The target was a putative endonuclease from Fibrobacter, with the sequence: MRFHNYYVYLLTTSDNSVFYTGVTNDLVRRIVEHKVHLNKGFTDKYNITKLVYYELFHNVDEAIKREKQLKRYPRTWKAHLIASMNAEWNDLSESIGVTKKIIESARNGIGVPGTSPGRQC

Its binding site combined a largely helical surface with an adjoining loop and strand. The starting binder was a nanobody (VHH), with the sequence: QVQLQESGGGLVQAGGSLRLSCTTSGFTSSIAPVSWFRQAPGEEREFVGAIFSKDGKTDYADSVKGRFTISRDNAKNTFYLQMNSLKTEDTAVYYCAALVRSPRKPGILEDYWGQGTQVTVSS

Modelled complex:
């Protein structure tokens, strides 16, 4: 039997002022994409790259439903979710395998190796 | 079973006051964040204000700041929305909602909603 992984996640700015809600089947790759795309060249105000919260699902419909749910949550509820599991508001990227080395490789045009558990659309 | 029930809605003249109550059960009201929302006909549901679980701090939408106050009574498992200086644009169905640990998905918080109570502000 094979399990598929889907992640619903929250990103924020370095000052914790703006939130982004997303869903993906490859959290490491998606976070790298956020860090390299949002970190370079075009806009200072929307550098939303700090991973502060995520939830794992094995069913895509449940993950999509949860993402829509979280998108509707007010800022104060998103902050409460984050604090309940990540009280220090740490960037969780390194703990999931998004290292500085991987980010630099992606920034220099070397893609992240295919480490995702599966790509389902 | 998590339940929330709003009460105290009704008809009030502009400039008047009204207090809504949100009675809760199935969770510990002192540790759950509770929020008030409202929805006017044809409009999206709008955040009104919240009370945080840990420190009891409150936050309000700009449109109601200074006029509305949220409080709680842990002994009665009840949250209040005190609405003062009411305006016709405050007319809406008011909902209370809480984030509570899901009984079905450990480690996940989910939102639970009351059925709403109508507030009508006449000029």
């Amino acid at each position: 039997m094979r399990f598929h992984n889907y992640y619903v996640y929250l990103l924020t700015t370095s000052d914790n002022s703006v939130f982004y809600t997303g869903v993906t089947n490859d959290l490491v790759r998606r976070i790298v994409e956020h860090k390299v795309h949002l970190n370079k060249g075009f806009t200072d105000k929307y550098n939303i790259t700090k991973l502060v919260y995520y939830e794992l699902f094995h069913n895509v419909d449940e993950a999509i439903k949860r993402e829509k749910q979280l998108k509707r949550y007010p800022r104060t509820w998103k902050a409460h979710l984050i604090a309940s599991m990540n009280a220090e508001w740490n960037d969780l990227s390194e703990s999931i395998g998004v290292t500085k080395k991987i980010i630099e490789s992606a920034r220099n045009g070397i893609g992240v190796p295919g480490t995702s558990p599966g790509r389902q659309c | 079973q998590v339940q929330l029930q709003e009460s105290g809605g009704g008809l009030v003249q502009a400039g008047g006051s009204l207090r809504l109550s949100c009675t809760t059960s199935g969770f510990t009201s002192s540790i759950a964040p509770v929020s008030w929302f409202r929805q006017a006909p044809g409009e999206e549901r709008e955040f009104v204000g919240a009370i945080f679980s840990k420190d009891g701090k409150t936050d309000y939408a700009d449109s109601v700041k200074g006029r509305f106050t949220i409080s709680r009574d842990n002994a009665k498992n009840t949250f209040y929305l005190q609405m003062n200086s009411l305006k016709t644009e405050d007319t809406a169905v008011y909902y209370c909602a809480a984030l509570v640990r899901s009984p079905r998905k450990p480690g996940i918080l989910e939102d639970y909603w009351g059925q709403g109570t109508q507030v009508t502000v006449s000029s």

Residues are numbered sequentially along each chain, without an antibody numbering scheme. The target's helices contributed Arg66, Gln69, Thr76, Trp77, His80, Leu81, Ser84 and Met85 to the site, the loop contributed Tyr73 and Pro74, and the strand contributed Tyr53 to Phe57. In the starting complex, target Trp77 lay among binder Ser35, Phe37, Ala97, Leu99, Asp111 and Trp113, while CDR2 met Thr76 and CDR3 extended to the strand.

All structures were predicted, and every effect on binding was computed from the modelled interfaces rather than measured. Each trial introduced one or more mutations into the best design so far, termed the incumbent.

## Trial 1: S35F

The CDR1 mutation S35F was expected to hurt binding severely and was discarded. Binder Ser35 had rested against target Trp77 and formed a hydrogen bond with it, whereas the variant could not be placed reliably on the target. Phenylalanine lacks the hydroxyl and is much larger, so it probably both removed the bond and crowded the indole ring.

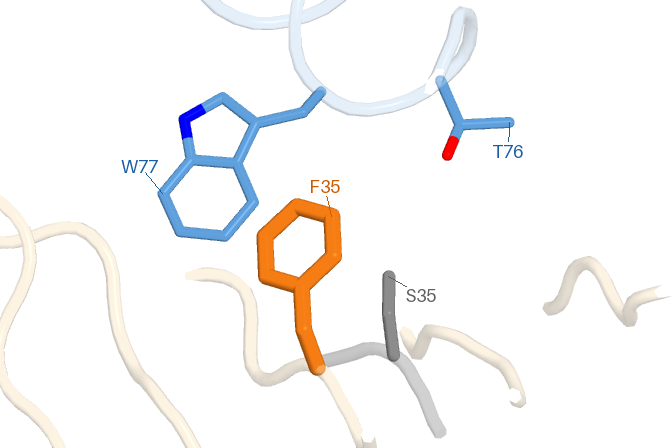
S35F beside target Thr76 and Trp77, with the old side chain in gray, the new one in orange and target residues in blue. The close-ups each come from a single predicted structure, whose polar contacts are dashed; some don't hold up in repeat predictions, and the text doesn't count them.

## Trial 2: S53T

In CDR2, S53T was expected to make little difference, and the incumbent stood. Binder Ser53 had only grazed target His80, and threonine made no consistent contact. The added methyl group apparently lay too far toward the periphery to matter.

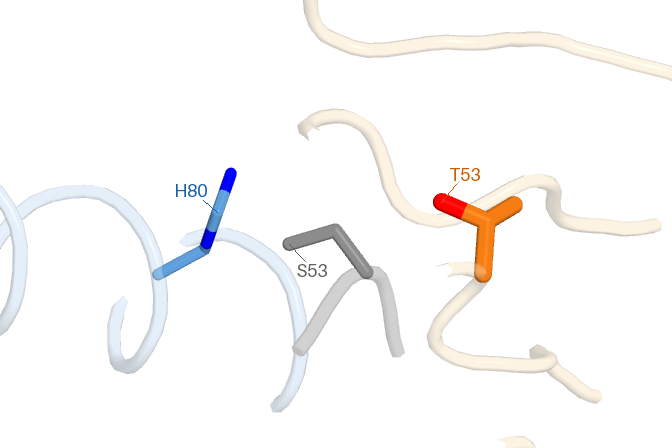
S53T shown with target His80.

## Trial 3: S35Y, A98R and L99I

Together, S35Y, A98R and L99I were expected to hurt greatly, and none was kept. Binder Leu99 had lain against target Tyr73, Trp77, His80 and Leu81, while Ala98 scarcely reached Trp77. The variant gave no dependable binding geometry. An aromatic ring at position 35 may have been sufficient cause, as with S35F, although the two CDR3 mutations could also have contributed.

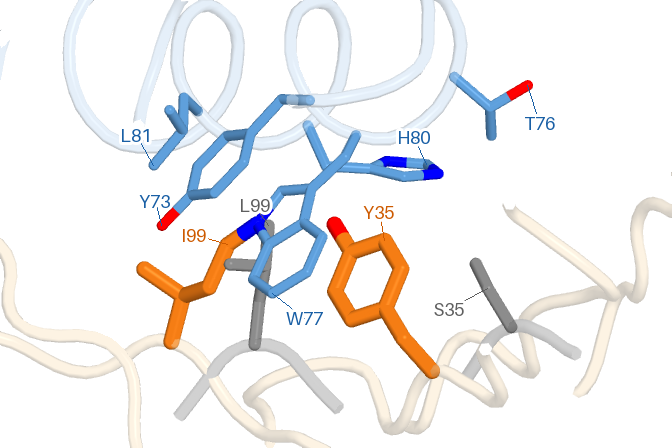
L99I and S35Y with target Tyr73, Thr76, Trp77, His80 and Leu81.

## Trial 4: E110D

The CDR3 mutation E110D was expected to help, and this variant became the incumbent. Binder Glu110 had made only marginal contact with target Arg66 and Tyr73. Aspartate formed a salt bridge with Arg66 and a hydrogen bond with target Gln69. Since the charge was unchanged, the gain plausibly came from a shorter side chain presenting its polar end in a more suitable place.

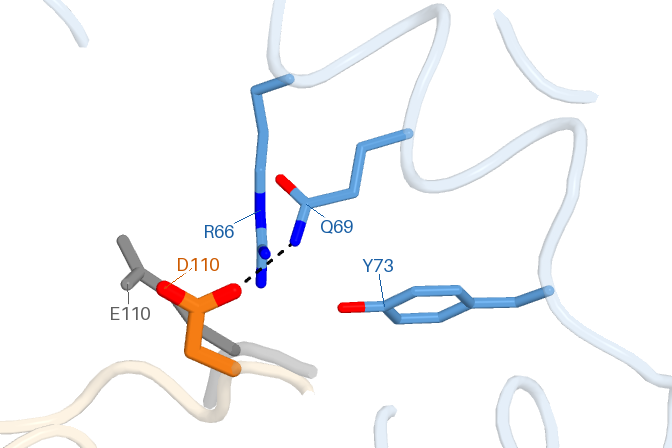
E110D with target Arg66, Gln69 and Tyr73.

## Trial 5: P33I, I108Y and L109H

The combination of P33I, I108Y and L109H was expected to help, and all three were carried forward. Binder Ile33 lay against target Trp77 and His80, as proline had. Tyr108 preserved the packing against target Glu55 and added a hydrogen bond to the backbone of Leu56. His109 retained leucine's backbone hydrogen bond to target Arg66 and its contact with Leu81, but exchanged contact with Ser84 for packing and a hydrogen bond with His80.

Elsewhere, binder Ala32 met target His80 and binder Asp59 gained a hydrogen bond to target Thr76, while binder Ala50 and Asp110 lost their respective contacts with Thr76 and Gln69. Rings able both to pack and to form hydrogen bonds may have suited this partly polar surface, but no single mutation could be credited.

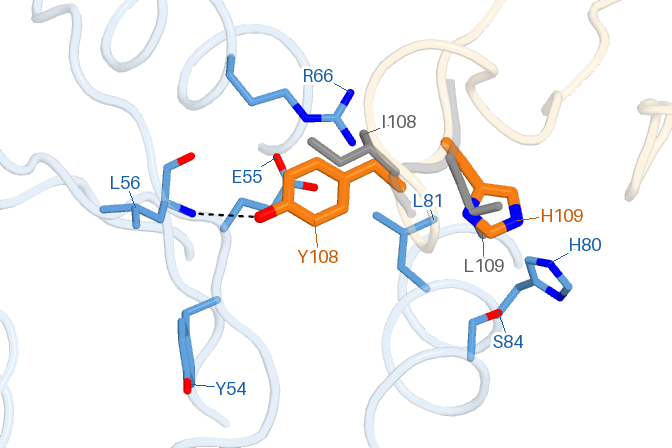
L109H and I108Y amid target residues including Glu55, Leu56, Arg66, His80 and Leu81.

## Trial 6: D59L

D59L, in CDR2, was expected to hurt badly and was rejected. Binder Asp59 had formed a hydrogen bond with target Thr76, and with leucine no credible complex emerged. The two side chains are similarly branched, which suggested that the loss of polarity mattered more than shape.

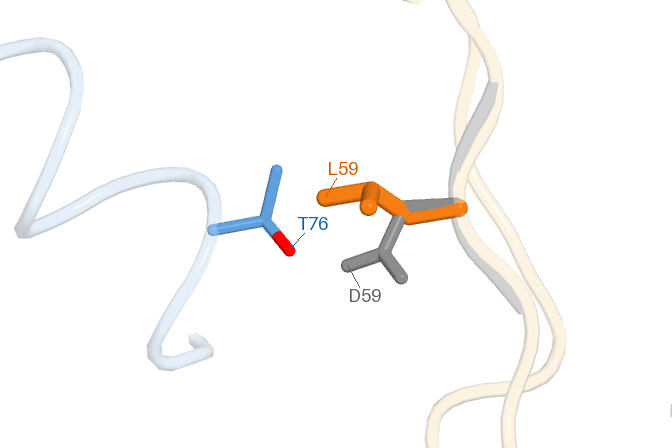
D59L near target Thr76, with the variant superimposed on the earlier design's pose.

## Trial 7: D110T

D110T was expected neither to help nor to hurt, so aspartate remained. Binder Thr110 gave up the salt bridge with target Arg66 and formed a hydrogen bond with Gln69 instead. One interaction seemingly compensated for the other, implying that a short polar residue could serve here without a charge.

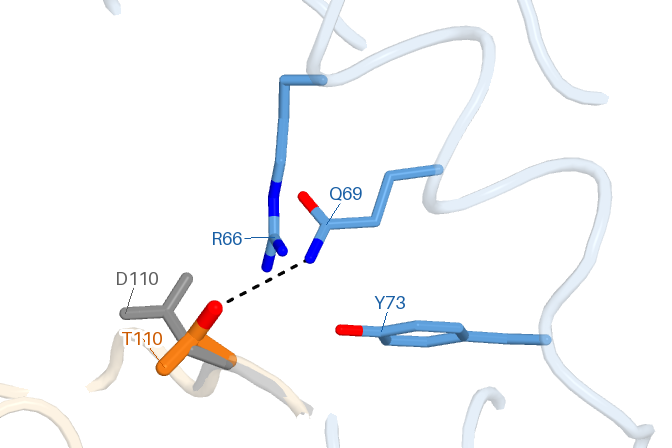
D110T with target Arg66, Gln69 and Tyr73.

## Trial 8: D55N, H109G and D110Q

Introduced jointly, D55N, H109G and D110Q were expected to hurt severely and were dropped. Binder Asp55 had no stable partner, but His109 had engaged target Arg66, His80 and Leu81, and Asp110 had paired with Arg66. The variant's placement was uncertain. Removing the imidazole and its neighbouring charge probably undermined this stretch of CDR3, though the trial did not separate the mutations.

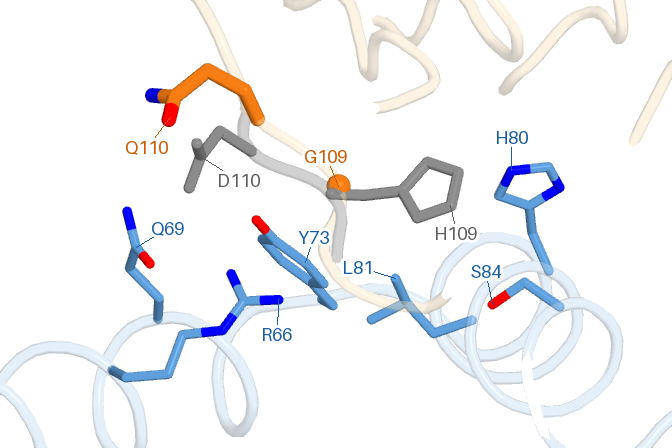
H109G and D110Q with target residues including Arg66, Gln69, His80 and Leu81.

## Trial 9: I33W, F52H and A98M

The set I33W, F52H and A98M was expected to hurt greatly, leaving the incumbent in place. Binder Trp33 reached target Thr76 in addition to Trp77 and His80, whereas His52 lost phenylalanine's packing against Thr76 and merely brushed His80. Met98, like alanine, hardly touched Trp77.

Binder Asp59 now lay against Thr76 without a hydrogen bond, Phe37 parted from target Trp77, and Tyr108 lost its bond to the target's Leu56 backbone. These scattered losses suggested that the mutations had together disturbed the wider fit.

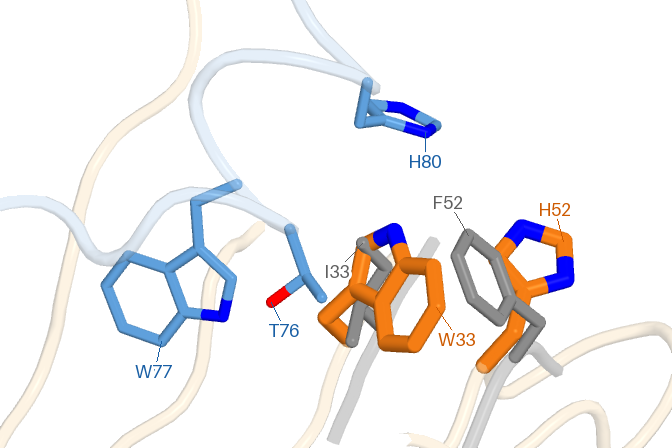
I33W and F52H with target Thr76, Trp77 and His80.

## Trial 10: L99Y and K105L

Pairing L99Y with K105L was expected to hurt badly, and neither was retained. Binder Leu99 had nestled among target Tyr73, Trp77, His80 and Leu81, and Lys105 had by this stage formed a hydrogen bond to the target's Leu56 backbone. No reliable arrangement was found for the variant. Tyrosine may have overfilled the space at 99, while leucine at 105 offered no side-chain donor.

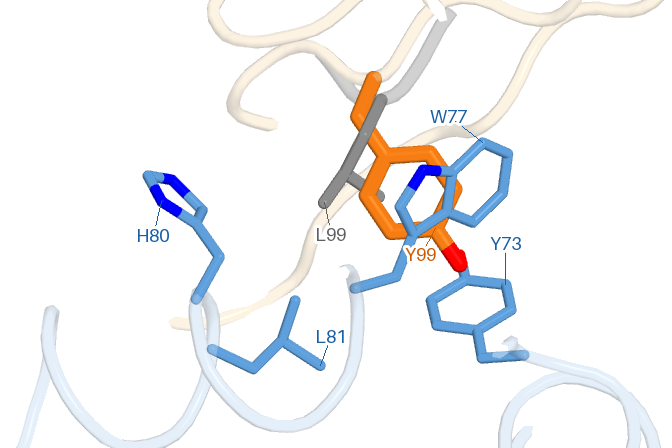
L99Y overlaid on the earlier design's pose, with target Tyr73, Trp77, His80 and Leu81.

## Trial 11: S35Y, L99W and Y108R

S35Y, L99W and Y108R were collectively expected to hurt severely and were set aside. The prediction did not settle on a trustworthy complex. Binder Ser35 and Leu99 had both bordered target Trp77, so two large rings probably left it too little room. Arginine at 108 may also have disrupted tyrosine's contacts with target Glu55 and Leu56.

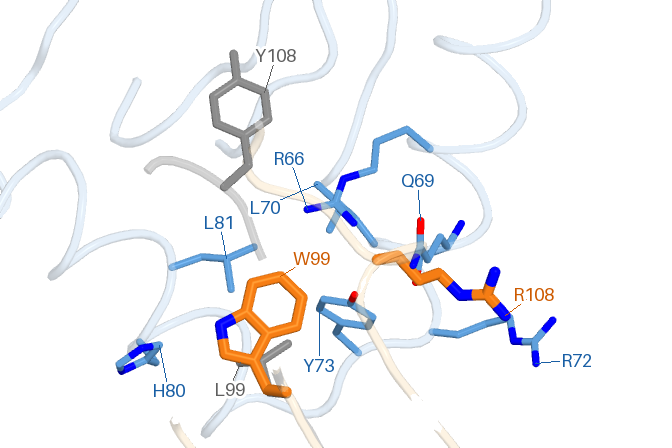
L99W and Y108R placed on the earlier design's pose, with target residues including Arg66, Gln69, Tyr73 and His80.

## Trial 12: H109G

On its own, H109G was expected to hurt greatly, and histidine stayed. In place of contacts with target Arg66, His80 and Leu81, binder Gly109 only skimmed Gln69. The nanobody shifted, separating its Phe47 from target Pro74 and breaking the contacts of its Phe52 and Asp59 with Thr76. A side chain at 109 therefore appeared to steady the whole orientation, through packing or by restraining the loop. Its removal could alone have accounted for trial 8.

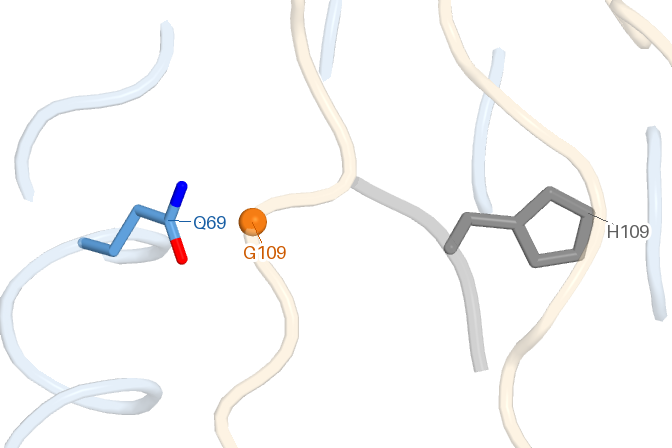
H109G near target Gln69, with the old binder superimposed on the new pose.

## Trial 13: S53R and K105R

The mutations S53R and K105R were together expected to help, and both entered the incumbent. Binder Arg53, like serine, had no persistent target contact. Arg105 replaced lysine's hydrogen bond to the target's Leu56 backbone with a salt bridge to Glu55 and packing against Phe57, although it approached the similarly charged Arg66. A flat guanidinium group suits neighbouring acidic and aromatic residues, making K105R the likelier contributor, but it was not tested alone.

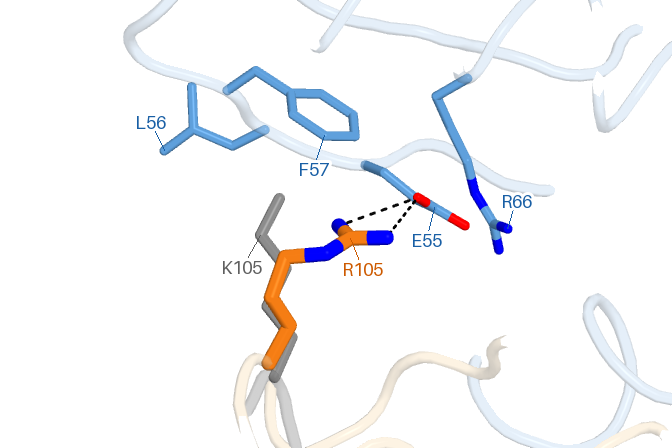
K105R with target Glu55, Leu56, Phe57 and Arg66.

## Trial 14: A98M

As a single mutation, A98M was expected to hurt and was not adopted. Alanine and methionine at this CDR3 position both made only glancing contact with target Trp77, so the contacts did not explain the decline.

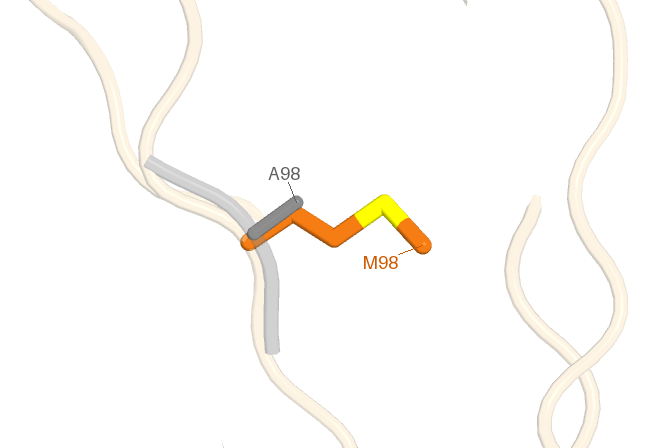
A98M, with no target residue near enough to be drawn.

## Trial 15: S35I, L99Y and H109W

Combining S35I, L99Y and H109W was expected to hurt severely, and the incumbent was kept. Binder Ser35 and Leu99 had flanked target Trp77, and His109 had bonded to Arg66 and His80. The variant could not be positioned with confidence. All three replacements were larger and isoleucine lacked serine's hydroxyl, so crowding and lost hydrogen bonding were plausible causes.

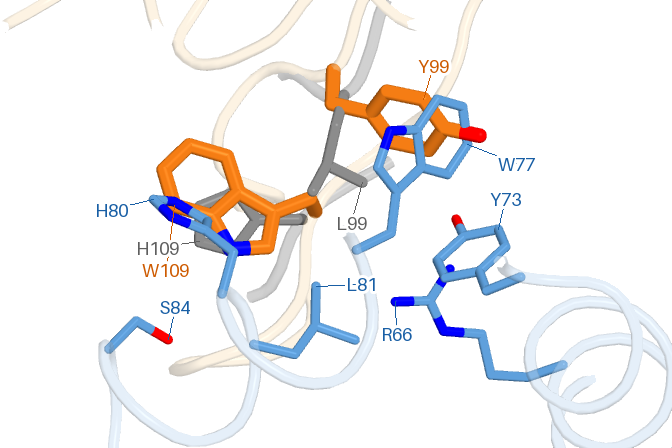
H109W and L99Y overlaid on the earlier design's pose, with target residues including Arg66, Trp77, His80 and Leu81.

## The resulting design and the target's preferences

The best design overall arose in trial 13 and carried P33I, S53R, K105R, I108Y, L109H and E110D. Relative to the start, these mutations were expected to help binding greatly, and the interface was predicted with confidence.

Its sequence was: QVQLQESGGGLVQAGGSLRLSCTTSGFTSSIAIVSWFRQAPGEEREFVGAIFRKDGKTDYADSVKGRFTISRDNAKNTFYLQMNSLKTEDTAVYYCAALVRSPRRPGYHDDYWGQGTQVTVSS

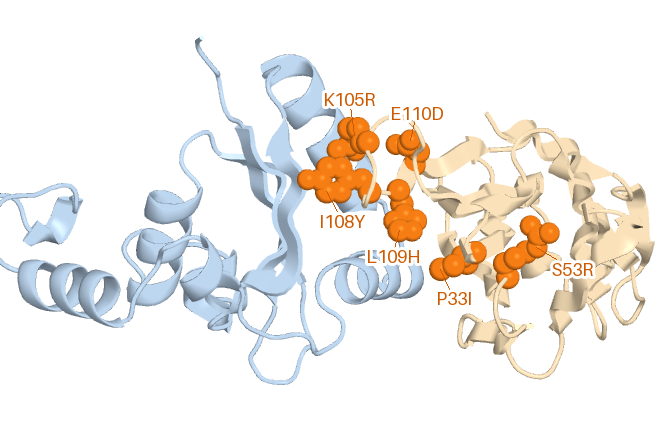
The final complex, with the target in pale blue, the binder in pale orange and side chains differing from the start as orange spheres.

The predictions favoured a binder that left room for target Trp77, surrounding it with a small hydrogen-bonding serine at 35, leucine at 99 and the unchanged Phe37, Ala97, Asp111 and Trp113. Around this centre, they favoured aspartate at 59 to bond with target Thr76, and a side chain at 109 able to pack against target Leu81, with histidine also engaging His80. Ile33 beside Trp77, and Tyr108 and Arg105 along the target strand, were supported only in combination with other mutations. A short polar residue suited position 110, although Asp110 was not among the final contacts.

The predictions disfavoured phenylalanine at 35, leucine at 59, glycine at 109 and, less strongly, methionine at 98. Every combination that enlarged residue 35 or 99 also fared poorly. On this evidence, the modelled site favoured keeping the close fit around Trp77 while adding polar contacts at its margins.